The target is a DUF3139 domain-containing protein from the Terrabacteria group, and the sequence used here may be just one domain of it. The site spans the face of several strands, along with nearby loops and a helical stretch. The binder is a nanobody, numbered sequentially along the chain rather than by an antibody scheme. All structures and outcomes here are computed predictions, with no experimental check.

Target sequence: MKKKIIAPITILCLLTILYNYLRLPDYHITNSMSFSSADTRDTELTVIVYKCWGIDGVIKDIENEHNKINGTPTTLEIKLYYPTYYLHTNSKPFRTTTIEYNKKE

Starting nanobody: EVQLVESGGGLVQPGGSLRLSCVGSGRSLSYLDVGWYRQAPGQEPEFLARISLTGRIHYADSVKGRFTISRDLAKSTVYLQMDYLKPEDTAVYYCNAQDPPINRQAWGQGTQVTVSS

In silico complex, binder last:
């Protein structure tokens, strides 16, 4: 009797977990710093990434979101960290990407 | 938690040089972005130079070419070499360490630099 109820509850729990996982943001920008000179603006982003796959697509999304809001810098450096950094703060970024643009824009 | 102690300030004649040191303890500076700021009386703090955890360096235009930031991770120390000092460089100089993913900062106590003839 009770075994029939346990299986549907387990399936519902798993579907709920999957649904909530799919609703997580792909990333969260924790820090943005810009260093300006007469002809240049260099920007550094620090990002926590929650998505386990498609990291190149995440980088593109970060670039597009940042540049849409803040304009295109001279260089954009993106440092990616896993959320485990909240547990172990003595970790370096698992990926660093630098994008160079043609002088402003 | 990182703790920072600045040293190397003092009185120097215009055109002279000083090297400031920032000694960190508690955490390795290899995980942190470290920078130098200064504040003259009655003014807002001014960014001078920064070395990121990846080794990338940035300078403010006001000091580019005269100031040089460096670090020695084995000594847990970040340096600011200041050359061709001017009276307008007179200020309290502060070391700053930033933990980028959690956006937390630590500041040193400051060291006075006075440029006067």
């Amino acid at each position: 009797m009770k075994k029939k109820i346990i299986a549907p509850i387990t399936i519902l729990c798993l579907l709920t977990i999957l649904y909530n996982y799919l609703r997580l943001p792909d990333y969260h920008i924790t820090n943005s710093m810009s260093f300006s000179s007469a002809d240049t603006r260099d920007t550094e982003l620090t990002v926590i990434v929650y998505k386990c796959w498609g990291i190149d697509g995440v980088i593109k999304d970060i670039e597009n979101e940042h540049n849409k809001i803040n304009g295109t810098p001279t260089t954009l450096e993106i440092k990616l960290y896993y959320p485990t950094y909240y547990l172990h703060t003595n970790s370096k970024p698992f990926r660093t990407t630098t994008i160079e643009y043609n002088k402003k824009e | 938690e990182v703790q920072l102690v600045e040293s190397g300030g003092g009185l120097v004649q215009p055109g002279g040089s000083l090297r400031l040191s920032c000694v960190g303890s508690g955490r390795s500076l290899s995980y942190l972005d470290v920078g130098w700021y200064r504040q003259a009386p009655g003014q807002e703090p001014e960014f001078l130079a920064r070395i990121s955890l990846t080794g990338r360096i940035h300078y403010a235009d006001s000091v580019k070419g005269r100031f040089t930031i460096s670090r020695d991770l084995a000594k847990s120390t970040v340096y600011l070499q200041m050359d061709y000092l001017k009276p307008e460089d007179t200020a309290v100089y502060y070391c700053n360490a930033q933990d980028p993913p959690i956006n937390r900062q630590a500041w040193g106590q400051g060291t006075q630099v006075t440029v006067s003839s």

In the starting model, the binder's CDR1 lies along the target loop from T89 to K92. CDR2 reaches across the strands, meeting target M33, F35, E44 and E77, while CDR3 sits against target T46, Y81, Y85 and Y86. Each variant is compared with the template, the best design so far. Mutations are always in the binder.

Model output for S30->T: strongly impaired binding is predicted. Binder S30, in CDR1, only grazes target K92, and the threonine variant cannot be placed on the target with confidence. So faint a contact does not explain the loss. Threonine branches right next to the backbone, which may disturb the shape of the loop.

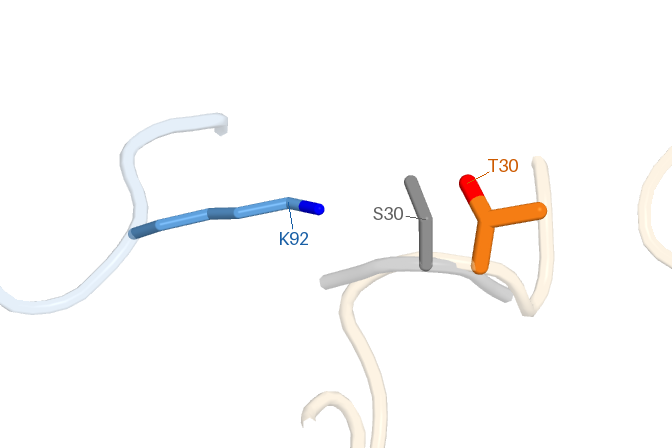
S30->T near target K92, with the variant overlaid on the template's pose, the old side chain in gray, the new one in orange and target residues in blue. Here and below, any dashes link polar atoms that lie close in one sampled model; the text follows the consensus of the predictions, so the two can differ.

Quick pass on L53->F: seems to hurt predicted binding badly. Binder L53, in CDR2, rests against target P93, and with phenylalanine there is no reliable binding arrangement. Both side chains are hydrophobic, so the likely problem is shape: a wide, rigid ring may not fit where leucine does.

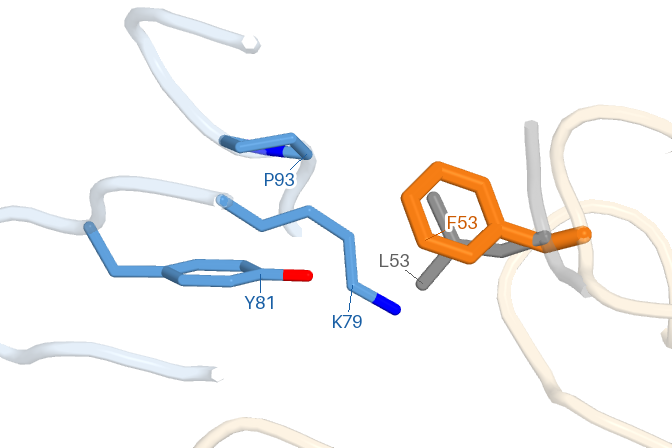
L53->F with target K79, Y81 and P93.

Entry S30->D, predicted effect: strongly favorable for binding. Like serine, the aspartate only brushes target K92. Elsewhere, binder R27 settles against target T89, and binder R56 and H58 gain a salt bridge and a hydrogen bond, respectively, to target D42. Binder R50 loses touch with target M33. A negative charge near a lysine plausibly helps, and aspartate avoids threonine's branching next to the backbone, though the direct contact is too faint to settle the cause. This variant becomes the template.

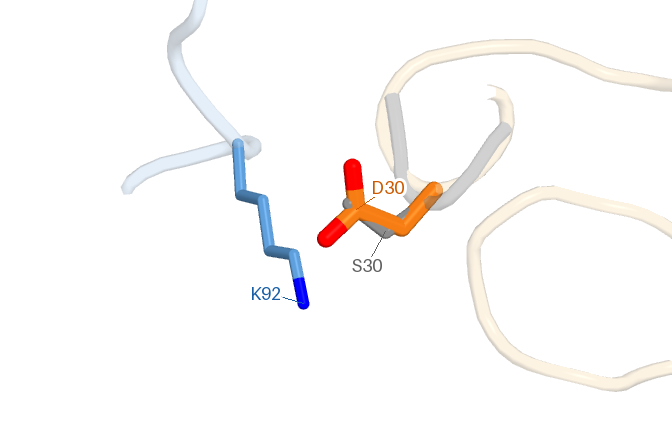
S30->D beside target K92.

Model output for D99->I: binding is predicted to be severely impaired. Binder D99, in CDR3, lies against target Y85 and hydrogen-bonds to it. Isoleucine offers nonpolar surface but has no side-chain group to make that bond, and the model finds no convincing complex. The polar contact appears to matter.

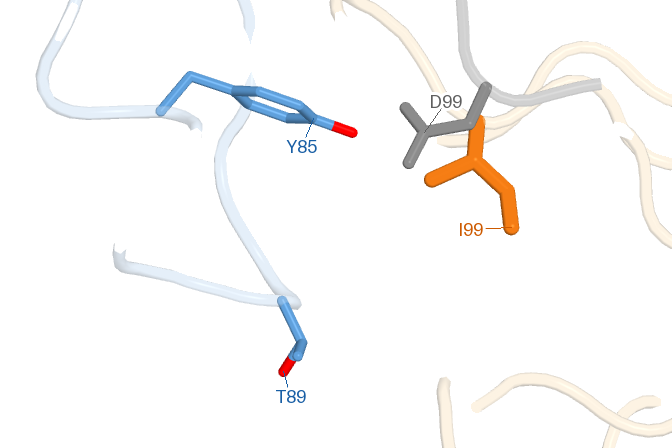
D99->I with target Y85 and T89.

Quick pass on R27->L: a heavy cost to predicted binding. In the template, binder R27 in CDR1 hydrogen-bonds to target Y85 and the backbone of target T89, and also leans on T89. Leucine, shorter and nonpolar, keeps no consistent contact. CDR3 shifts too: binder D99 stops packing against Y85, and binder P100 loses its contacts with target T30 and N31, which binder N103 picks up. Arginine's reach and hydrogen-bond donors probably help hold both loops in place.

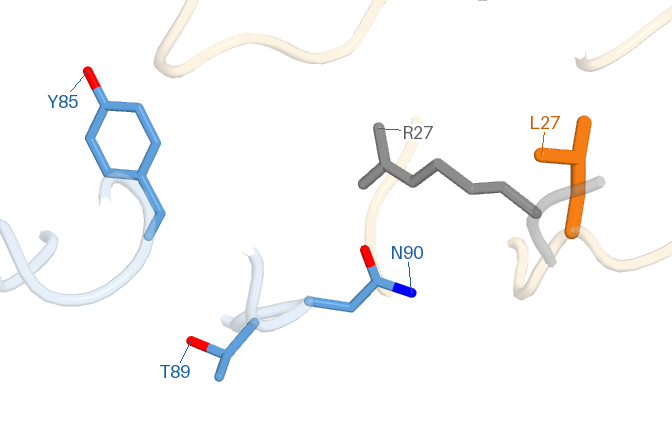
R27->L with target Y85, T89 and N90.

Entry P101->L, predicted effect: strongly unfavorable for binding. Binder P101, in CDR3, nestles against target T46, Y81 and Y85, whereas the leucine variant has no dependable placement. Proline is compact, stacks well against aromatic rings and stiffens the backbone. Leucine may both crowd this spot and loosen the loop.

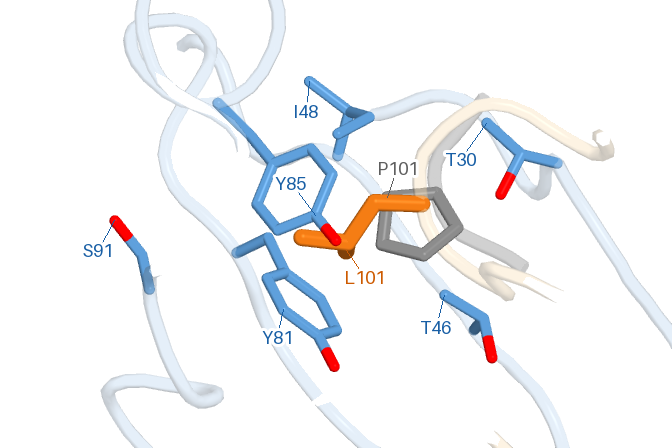
P101->L overlaid on the template's pose, with target residues including T46, Y81 and Y85.

Model output for D99->T: much weaker predicted binding. Threonine has a hydroxyl, yet it replaces neither the hydrogen bond nor the packing of D99 with target Y85, and makes no lasting contact of its own. Binder R27 also loses its bond to Y85, and binder R56 its salt bridge to target D42. Small gains at binder R50, P100 and P101 do not compensate. Polarity alone seems insufficient here.

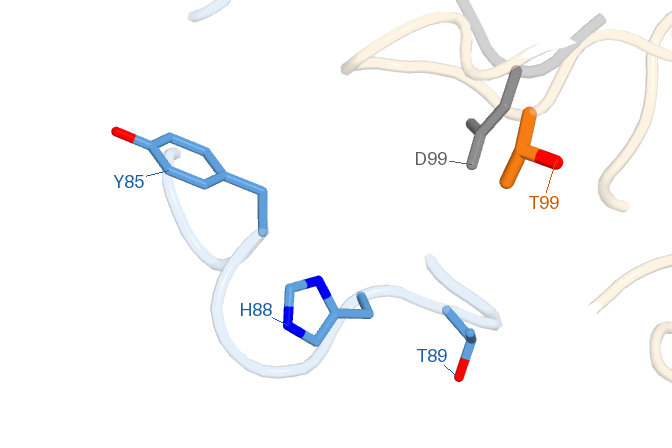
D99->T with target Y85, H88 and T89.

Quick pass on H58->K: seems to hurt binding considerably in the prediction. Binder H58, in CDR2, sits against target F35 and D42 and hydrogen-bonds to D42. A lysine might look well suited to that acidic neighbor, but no trustworthy complex emerges. A flexible charged chain is probably a poor substitute for a flat ring that both packs and hydrogen-bonds.

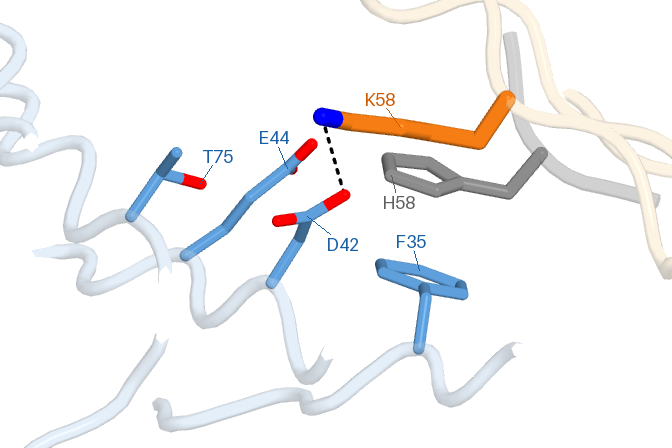
H58->K with target F35, D42, E44 and T75.

Entry L53->Y, predicted effect: very unfavorable for binding. Leucine's contact with target P93 again gives way to a complex the model cannot resolve. Tyrosine adds a hydroxyl to the phenylalanine ring and fares similarly, supporting the inference that the space beside P93 does not suit an aromatic side chain.

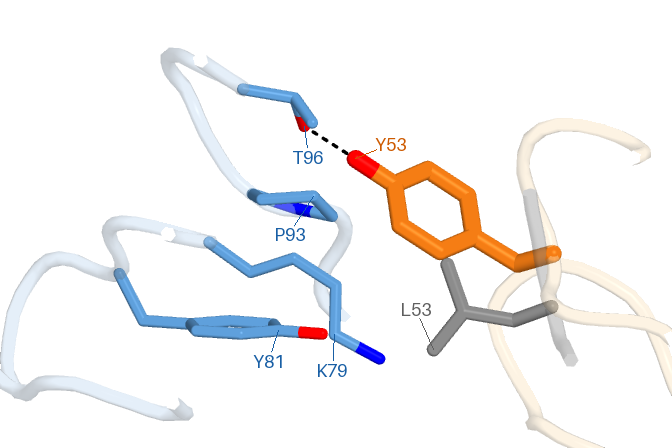
L53->Y with target K79, Y81, P93 and T96.

Model output for D99->Q: impaired binding is predicted, though less severely than with isoleucine or threonine. Glutamine gives up the contacts with target Y85 and hydrogen-bonds to the backbone of target T89 instead. Binder R27 loses its bond to Y85 and its packing against T89, while binder R50, P100 and P101 gain contacts. The new bond may soften the loss, but the substitutions together suggest that this position needs aspartate's short, charged side chain.

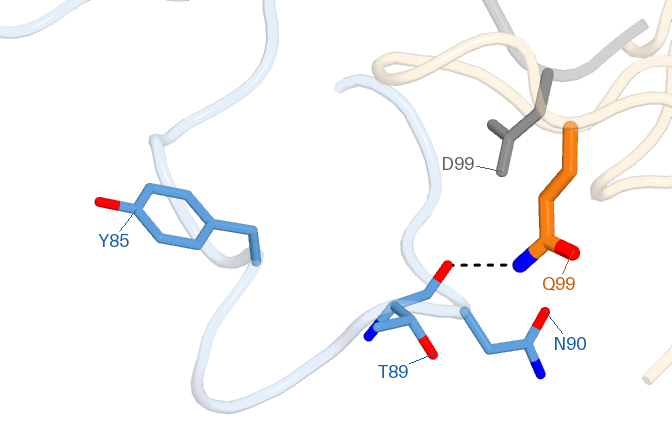
D99->Q with target Y85, T89 and N90.

Quick pass on Y31->F: predicted binding falls steeply. Binder Y31, in CDR1, lies along target N90, S91 and K92. Phenylalanine removes only the hydroxyl, yet the binding arrangement becomes uncertain. No hydrogen bond from that hydroxyl to the target is seen, so the contacts leave the result unexplained. A polar tip may simply suit this polar loop.

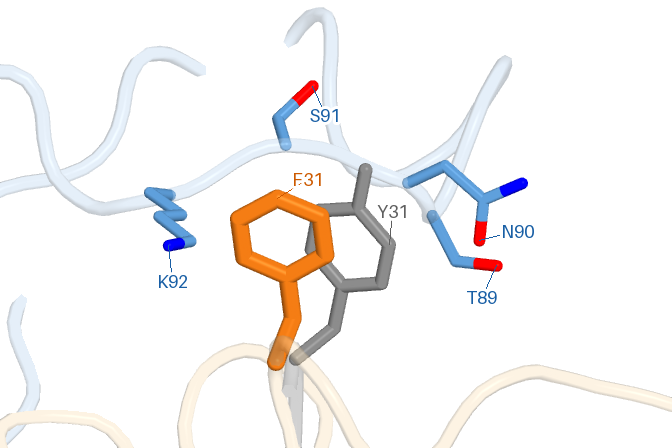
Y31->F overlaid on the template's pose, with target T89, N90, S91 and K92.

Entry R50->Y, predicted effect: favorable for binding. Binder R50, in CDR2, touches target F35 and forms a salt bridge with target E44, but also sits near the like charge of target K79. Tyrosine gives up the salt bridge, removes that repulsion and lies against both target M33 and F35. Binder H58 moves its hydrogen bond from target D42 to E44, binder R56 lets go of D42, and binder D61 bonds to the backbone of target A38. Covering the hydrophobic patch without a charge conflict seems worth more than the lost ion pair. This variant becomes the template, carrying D30 and Y50.

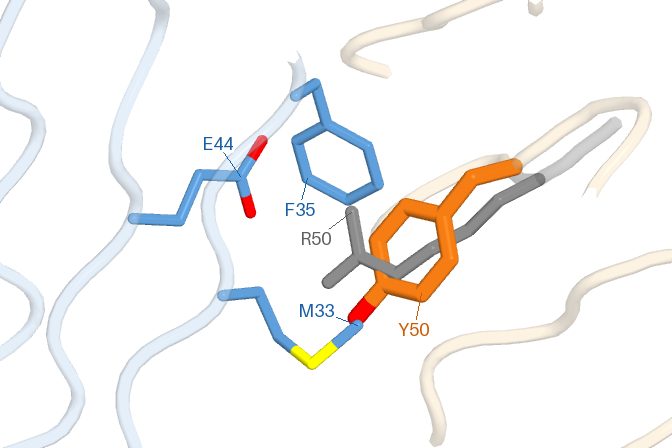
R50->Y with target M33, F35 and E44.

Model output for H58->M: a large drop in predicted binding. In the current template, binder H58 rests on target F35 and hydrogen-bonds to target E44. Methionine still touches F35, and also target D42, but cannot supply the bond. Binder Y50 takes up E44 and leaves target M33, while binder P100 and P101 lose contact with target N31 and T46, respectively. Packing alone appears inadequate, and histidine's bond may keep Y50 free to cover M33.

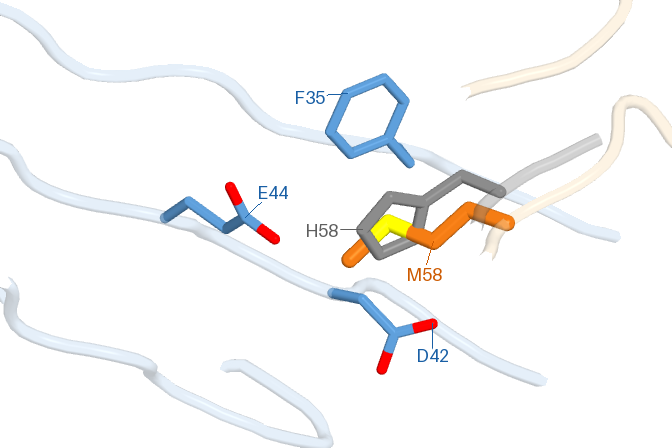
H58->M with target F35, D42 and E44.

Quick pass on R56->L: seems very damaging to predicted binding. Binder R56, in CDR2, hydrogen-bonds to target T75 and forms a salt bridge with target E77. Leucine can do neither, and the model no longer settles on a complex. Unlike the arginine at position 50, this one has an acidic partner with no close like charge, which may be why it is harder to replace.

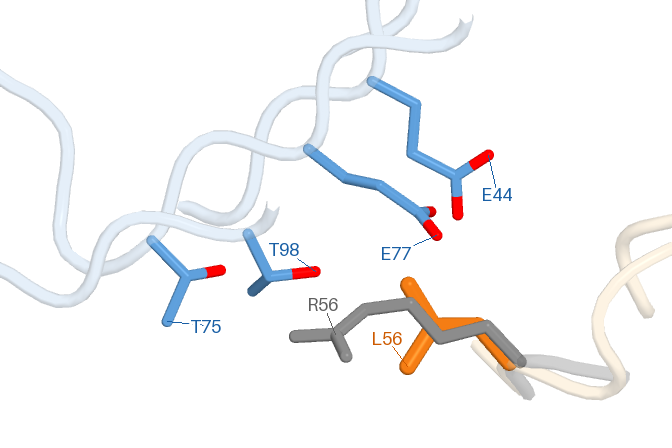
R56->L with target E44, T75, E77 and T98.

Entry P100->K, predicted effect: strongly unfavorable for binding. Binder P100, in CDR3, fits against target N31 and T46, and its backbone hydrogen-bonds to target T30. The lysine variant yields no credible docking. Lysine could in principle make the same backbone bond, so the likelier causes are lost rigidity and a long, charged chain in a snug spot.

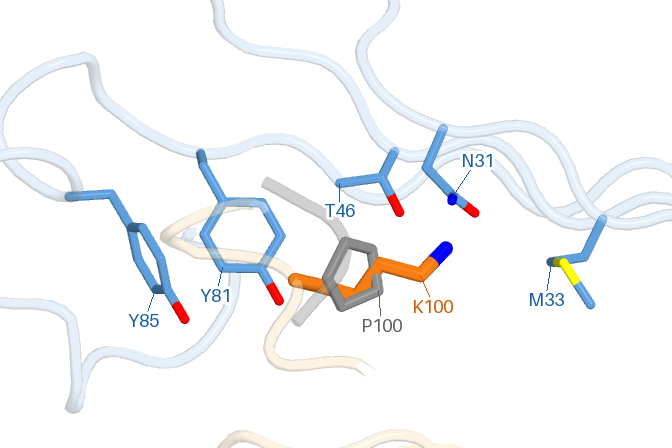
P100->K overlaid on the template's pose, with target N31, M33, T46, Y81 and Y85.

Model output for H58->I: sharply impaired binding is predicted. Isoleucine is hydrophobic enough for target F35 but cannot hydrogen-bond to target E44, and the variant's placement is unreliable. Taken with lysine and methionine, this suggests that neither charge nor hydrophobicity alone replaces histidine's polar ring.

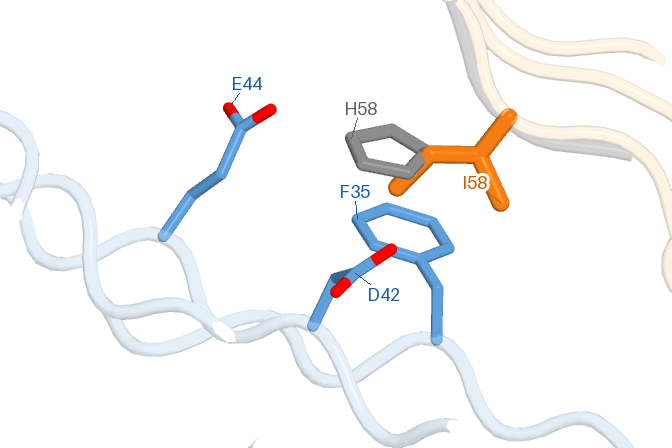
H58->I overlaid on the template's pose, with target F35, D42 and E44.

The best design overall carries S30->D and R50->Y. It is predicted to bind much better than the starting nanobody, with moderate confidence in the modelled interface. In this complex, binder D30 forms a salt bridge with target K92, consistent with a benefit from its charge, and binder T54 hydrogen-bonds to target E77.

Final nanobody: EVQLVESGGGLVQPGGSLRLSCVGSGRSLDYLDVGWYRQAPGQEPEFLAYISLTGRIHYADSVKGRFTISRDLAKSTVYLQMDYLKPEDTAVYYCNAQDPPINRQAWGQGTQVTVSS

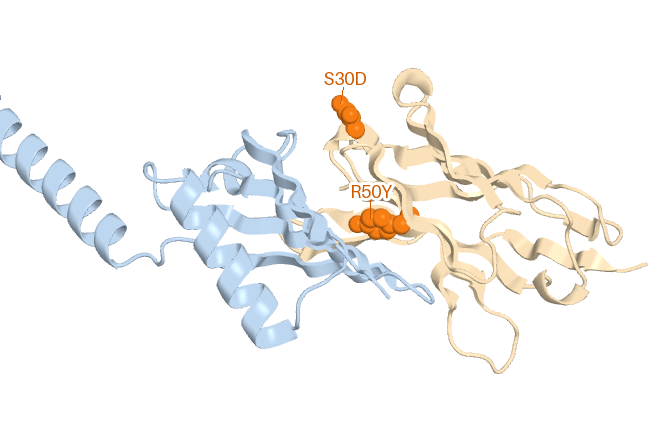
The whole final complex, with the target in pale blue, the binder in pale orange and the side chains that differ from the start as orange spheres.

For this target, the predictions favor a CDR1 that is polar where it meets the loop. That means a long hydrogen-bond donor, arginine, at binder position 27 for target Y85, T89 and N90, an aspartate at 30 near target K92, and a tyrosine with its hydroxyl intact at 31.

In CDR2, they favor an uncharged aromatic at 50 over target M33 and F35, and leucine at 53 against target P93. Position 56 suits arginine, paired with target E77, and position 58 suits histidine, which serves both target F35 and E44. In CDR3, they favor aspartate at 99 against target Y85, followed by compact, rigid prolines at 100 and 101 around target T46.

The predictions argue against aromatic rings at 53, threonine at 30, a positive charge at 50 beside target K79, and longer, flexible replacements for the prolines. They also consistently disfavor trading the hydrogen-bonding side chains at 27, 56, 58 and 99 for purely hydrophobic ones.